# Fitting a nanobody to a hydrophobic helix and its charged border

A hydrophobic surface bordered by charges poses a double problem: a binder must exclude water from the nonpolar side chains without leaving the charged ones buried and unpartnered. The target here, 2-amino-4-hydroxy-6-hydroxymethyldihydropteridine pyrophosphokinase from Bacteroidota, presented such a site to a nanobody of 121 residues. All structures and binding outcomes below were predicted by computer from a model of the interface, and none was measured.

Target sequence: MVSVYLLLGSNLGNRQMFLQQAADYISAQVRSIQTKSGVYETQSWGKTDLPDYLNQVLLIQTQLSAEDLLNNILAIELLLGRERLEKWGARTIDIDILFYGDEIINKPNLVVPHPELHNRRFTLEPLAEIAPNFVHPLLQTTINELKNDLQDKSDVKKIYF

Starting nanobody: EVQLLESGGGLVQPGGSLRLSCAASGFAVGYYLVYWVRQAPGKGPEWVSTIFISTGAGYYADSVKGRFTISRDNSKNTLYLQMNSLRAEDTAVYYCAKRQRNYGREYRDYRGQGTLVTVSS

Residues are numbered sequentially along each chain, without an antibody numbering scheme. The binder's CDR1 and CDR2 loops covered a target helix bearing L74, A75 and L79, while CDR3 reached the target's acidic E77, D94 and D96. Each mutant was made from the best design so far, called the baseline, and compared with it.

## The acidic patch and the helix asparagines

The edit R105H replaced a CDR3 arginine that formed salt bridges with target D94 and D96 and lay near target R120. For binding to the target, it was predicted to be detrimental. The histidine could not be placed reliably, but a shorter, mostly uncharged side chain would probably serve those aspartates poorly.

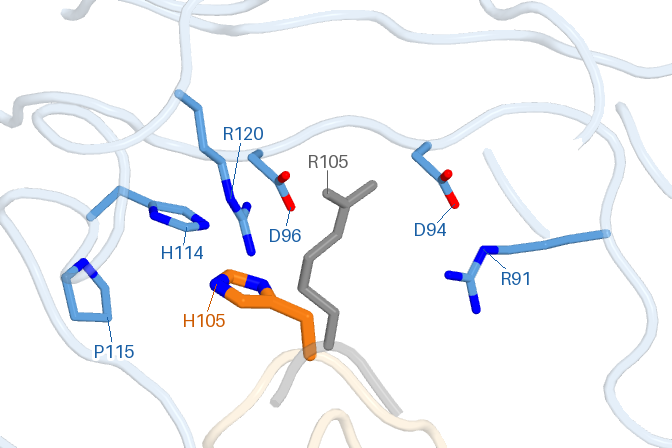
R105H near target R91, D94, D96 and R120, with the old side chain gray, the new one orange and target residues blue. In every panel, a dashed line is a polar contact in that particular model; the text follows the consensus of the predictions, so the two can differ.

In CDR2, I53P replaced an isoleucine that rested against target N71. In simulations of the complex, this mutant bound far more favorably and became the baseline. Proline touched both N71 and N72, while binder S54 gained hydrogen bonds to target Q29 and N72. Target L78 gained contact with binder L33 and lost it with W47 and R99. Proline restricts the backbone, and it may have held the loop in a shape suited to the helix.

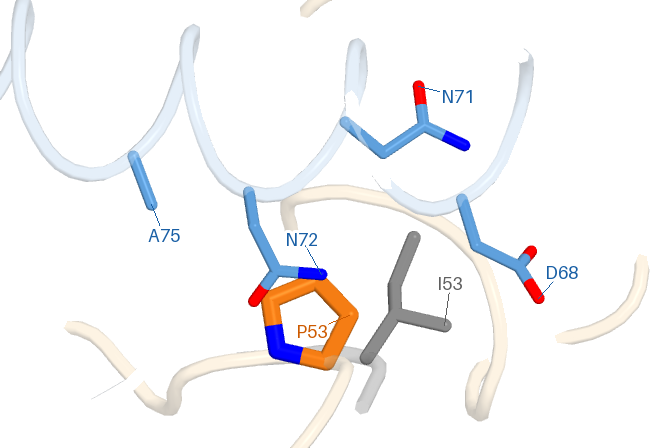
I53P beside target D68, N71, N72 and A75.

R105L put leucine in place of the CDR3 arginine, which in this baseline paired with target D94 and D96 and hydrogen-bonded through its backbone to target R91. With it in place, the binder was predicted to underperform the baseline by a wide margin. Leucine touched only R91, and the likely cost was leaving the aspartates without this positive partner.

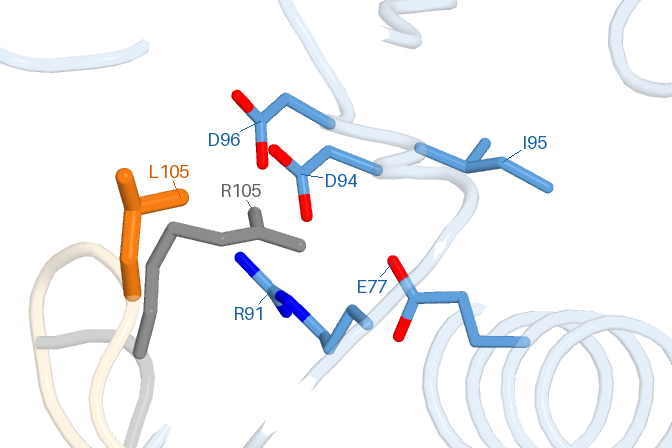
R105L among target E77, R91, D94, I95 and D96.

Y107L changed a CDR3 tyrosine that lay against target L74 and R91 and hydrogen-bonded to E77 and R91. The modelled binder held the target less firmly. Leucine only grazed L74, which suggested that the tyrosine's reach and hydroxyl group suited this boundary between nonpolar and charged surface.

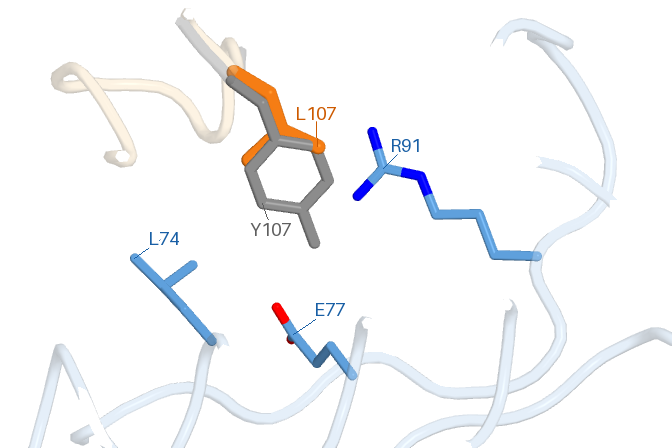
Y107L beside target L74, E77 and R91.

R105Q exchanged the arginine bridging target D94 and D96 for glutamine. The predicted strength of binding shrank. Glutamine merely brushed target R91, and new contacts from binder Y103 to target P108 and H114 did not compensate. Together, the histidine, leucine and glutamine mutants implied that position 105 needed a long, positively charged side chain, with polarity alone being insufficient.

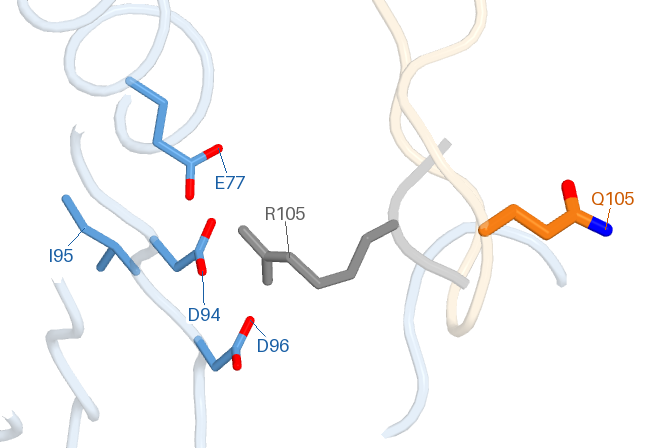
R105Q near target E77, D94, I95 and D96.

## The hydrophobic face of the helix

L33H altered a CDR1 leucine seated on target L74, A75 and L78. The edit was computed to be severely detrimental to binding. No dependable pose emerged, so the new contacts were unknown. A plausible reason was the cost of burying histidine's polar nitrogens against side chains that offer no hydrogen bonds.

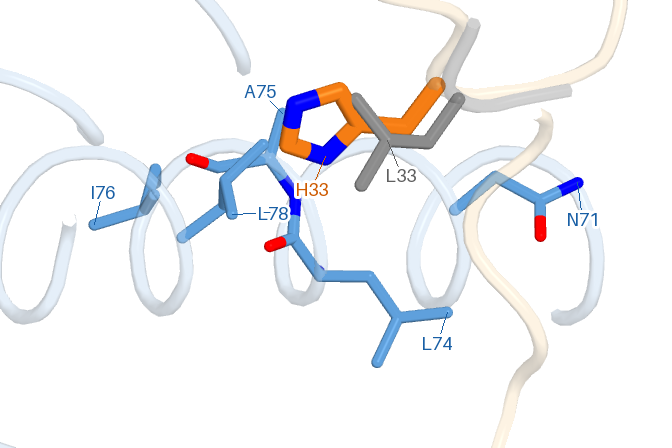
L33H, laid onto the earlier design's pose, with target N71, L74, A75 and L78.

F52Y added a hydroxyl to a CDR2 ring surrounded by target Y25, Q29, A75, I76 and L79. In simulations, the mutant bound far less favorably than the baseline. Its placement was also uncertain, but this largely nonpolar niche may have had little room for the added oxygen.

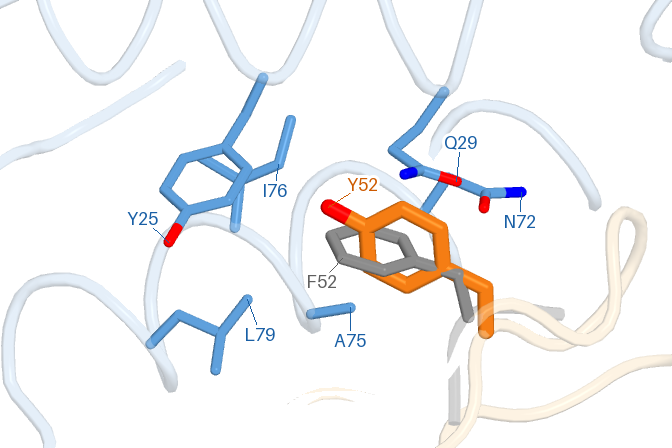
F52Y, laid onto the earlier design's pose, with target Y25, Q29, A75, I76 and L79.

Q100T shortened a CDR3 residue that only skimmed target L74. With threonine in place, the binder outperformed the baseline in the prediction, and the edit was carried forward alongside I53P. Threonine touched L74 just as lightly, so the contacts did not explain the gain. Its branched side chain may have influenced the shape of the loop.

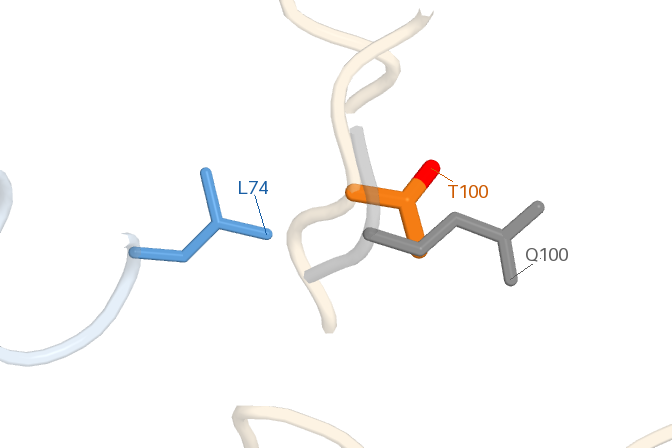
Q100T beside target L74.

F52L removed the aromatic ring that, in the new baseline, met target Q29, A75, I76 and L79. With leucine, the modelled binder held the target far less firmly. The pose shifted, leaving leucine in faint contact with target L74. Binder Y31 and Y32 picked up target P108, while binder Y31, L33 and Y35 lost contacts along the helix. Both edits at position 52 suggested that phenylalanine's size and nonpolar ring helped to seat the whole nanobody.

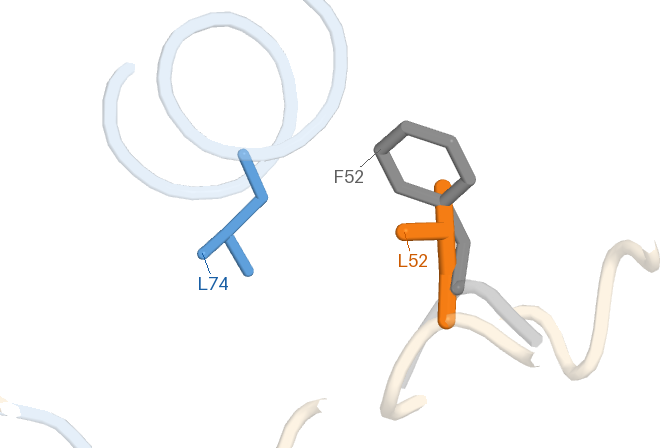
F52L near target L74, with the old binder laid onto the new pose.

## The polar rim and neighboring loops

E106W put a bulky tryptophan in place of a CDR3 glutamate that scarcely reached target R91. The predicted strength of binding persisted at about the same level, and the baseline was kept. Tryptophan found no lasting contact, and small losses elsewhere, including binder R101's hydrogen bond to the target I95 backbone, had little apparent effect. Position 106 probably lay outside the working interface.

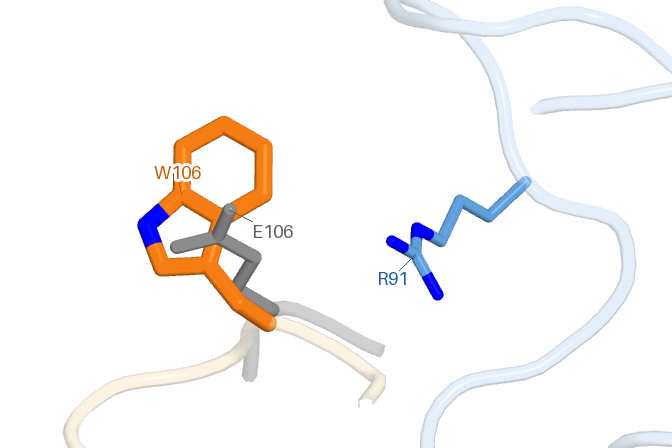
E106W beside target R91.

In CDR1, Y31R replaced a tyrosine that engaged target N71 through a backbone hydrogen bond. For binding, the edit was predicted to be beneficial, and it joined the baseline. Arginine kept the backbone bond and added a salt bridge to target D68, while binder R101 gained contact with target L70. The benefit probably came from giving D68 a polar partner.

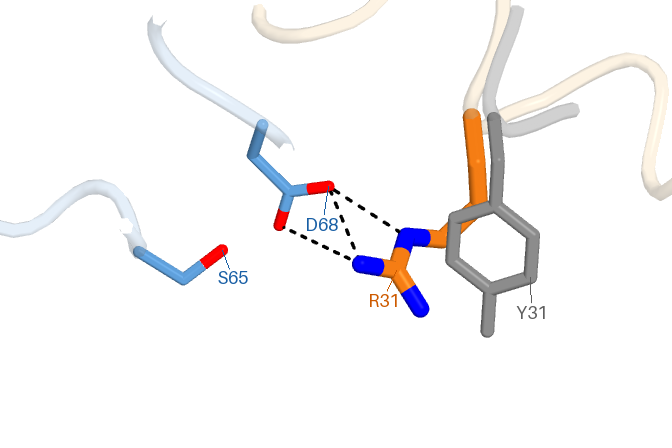
Y31R near target S65 and D68.

R101A truncated a CDR3 arginine that lay along target L70 and L74, formed salt bridges with E77 and D96, and hydrogen-bonded to the I95 backbone. In simulations, the mutant bound about as favorably as the baseline and was not adopted. Alanine only brushed target L74 and N109, and binder R105 lost its hold on target D94. Binder Y103 gained contacts with target L110 and P115, perhaps in compensation, but the contacts did not readily explain such tolerance. A well-connected residue had been dispensable in the model.

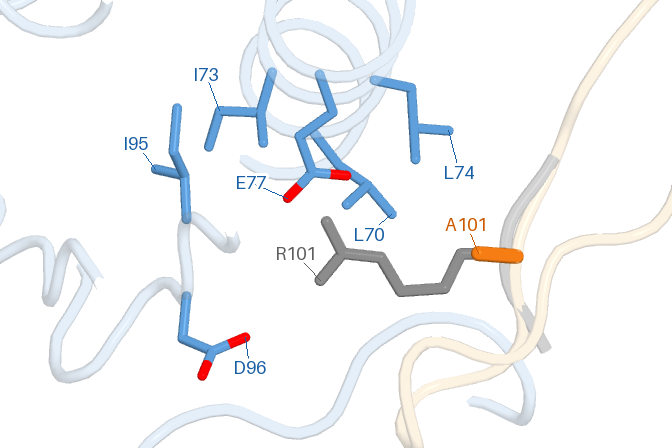
R101A among target L70, L74, E77, I95 and D96.

Y107K placed a positive charge where tyrosine had touched target L74 and hydrogen-bonded to E77. With lysine in place, the binder fell far short of the baseline in predicted binding. Lysine formed salt bridges with target E77 and D94, but it left L74 and sat near the positive R91, while binder R105 no longer lay against D94. Charge repulsion may have contributed. Taken with Y107L, the result suggested a need for both an aromatic surface and a polar tip.

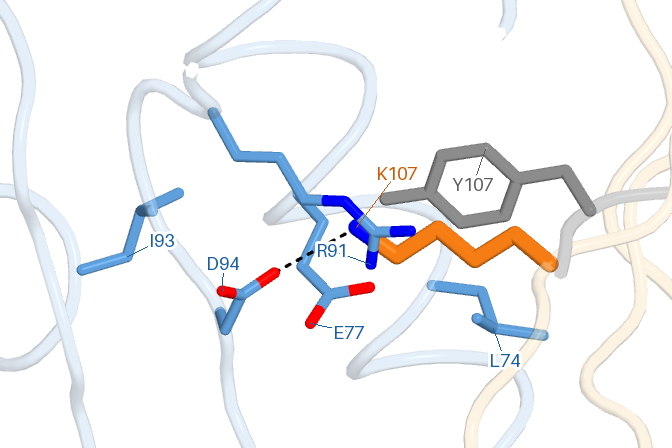
Y107K among target L74, E77, R91 and D94.

R31H replaced the CDR1 arginine that paired with target D68 and bonded through its backbone to N71. The modelled binder held the target about as firmly, and arginine stayed. Histidine preserved the backbone bond and hydrogen-bonded to D68, implying that a well-placed polar contact could serve here without a full charge.

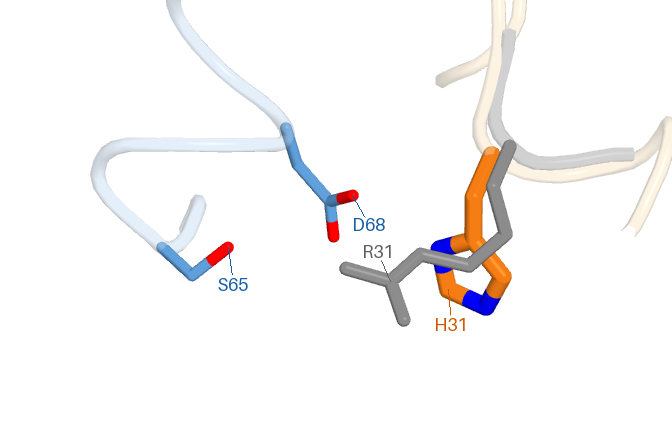
R31H near target S65 and D68.

Y103T trimmed a CDR3 tyrosine that leaned on target P108 and V111. The computed strength of binding remained about the same, so the baseline was unchanged. Threonine settled against target N109, L110 and V111, and binder R101 lost contact with target L70. This edge of the site appeared able to accept either side chain.

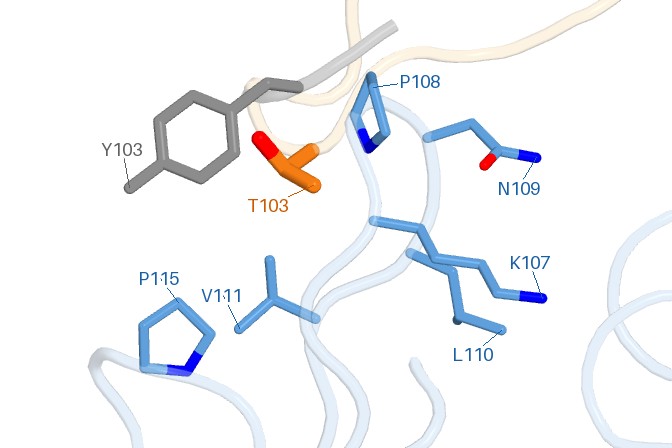
Y103T beside target P108, N109, L110 and V111.

## The interface as a whole

The best design carried Y31R, I53P and Q100T. It was predicted to bind far better than the starting nanobody, and its interface was modelled with confidence.

Final nanobody: EVQLLESGGGLVQPGGSLRLSCAASGFAVGRYLVYWVRQAPGKGPEWVSTIFPSTGAGYYADSVKGRFTISRDNSKNTLYLQMNSLRAEDTAVYYCAKRTRNYGREYRDYRGQGTLVTVSS

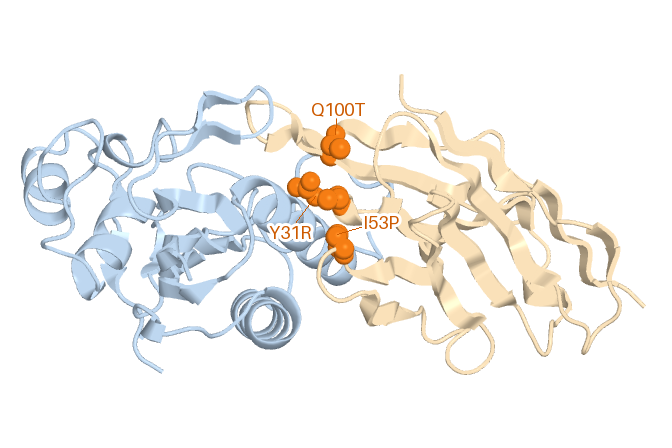
The whole final complex, with the target pale blue, the binder pale orange and the side chains that differ from the start as orange spheres.

The predictions favored a binder that met the hydrophobic helix with leucine at 33 and phenylalanine at 52, supported by proline at 53. At the charged border they favored arginine at 105 for target D94 and D96, tyrosine at 107 to span target L74 and E77, and arginine or histidine at 31 to engage target D68. Threonine was preferred to glutamine at 100 for reasons the contacts left open, while binder positions 101, 103 and 106 tolerated the one replacement tried at each.

The changes to avoid, by these predictions, were adding polar groups at binder positions 33 or 52, removing the aromatic rings at 52 or 107, and giving up the positive charge at 105.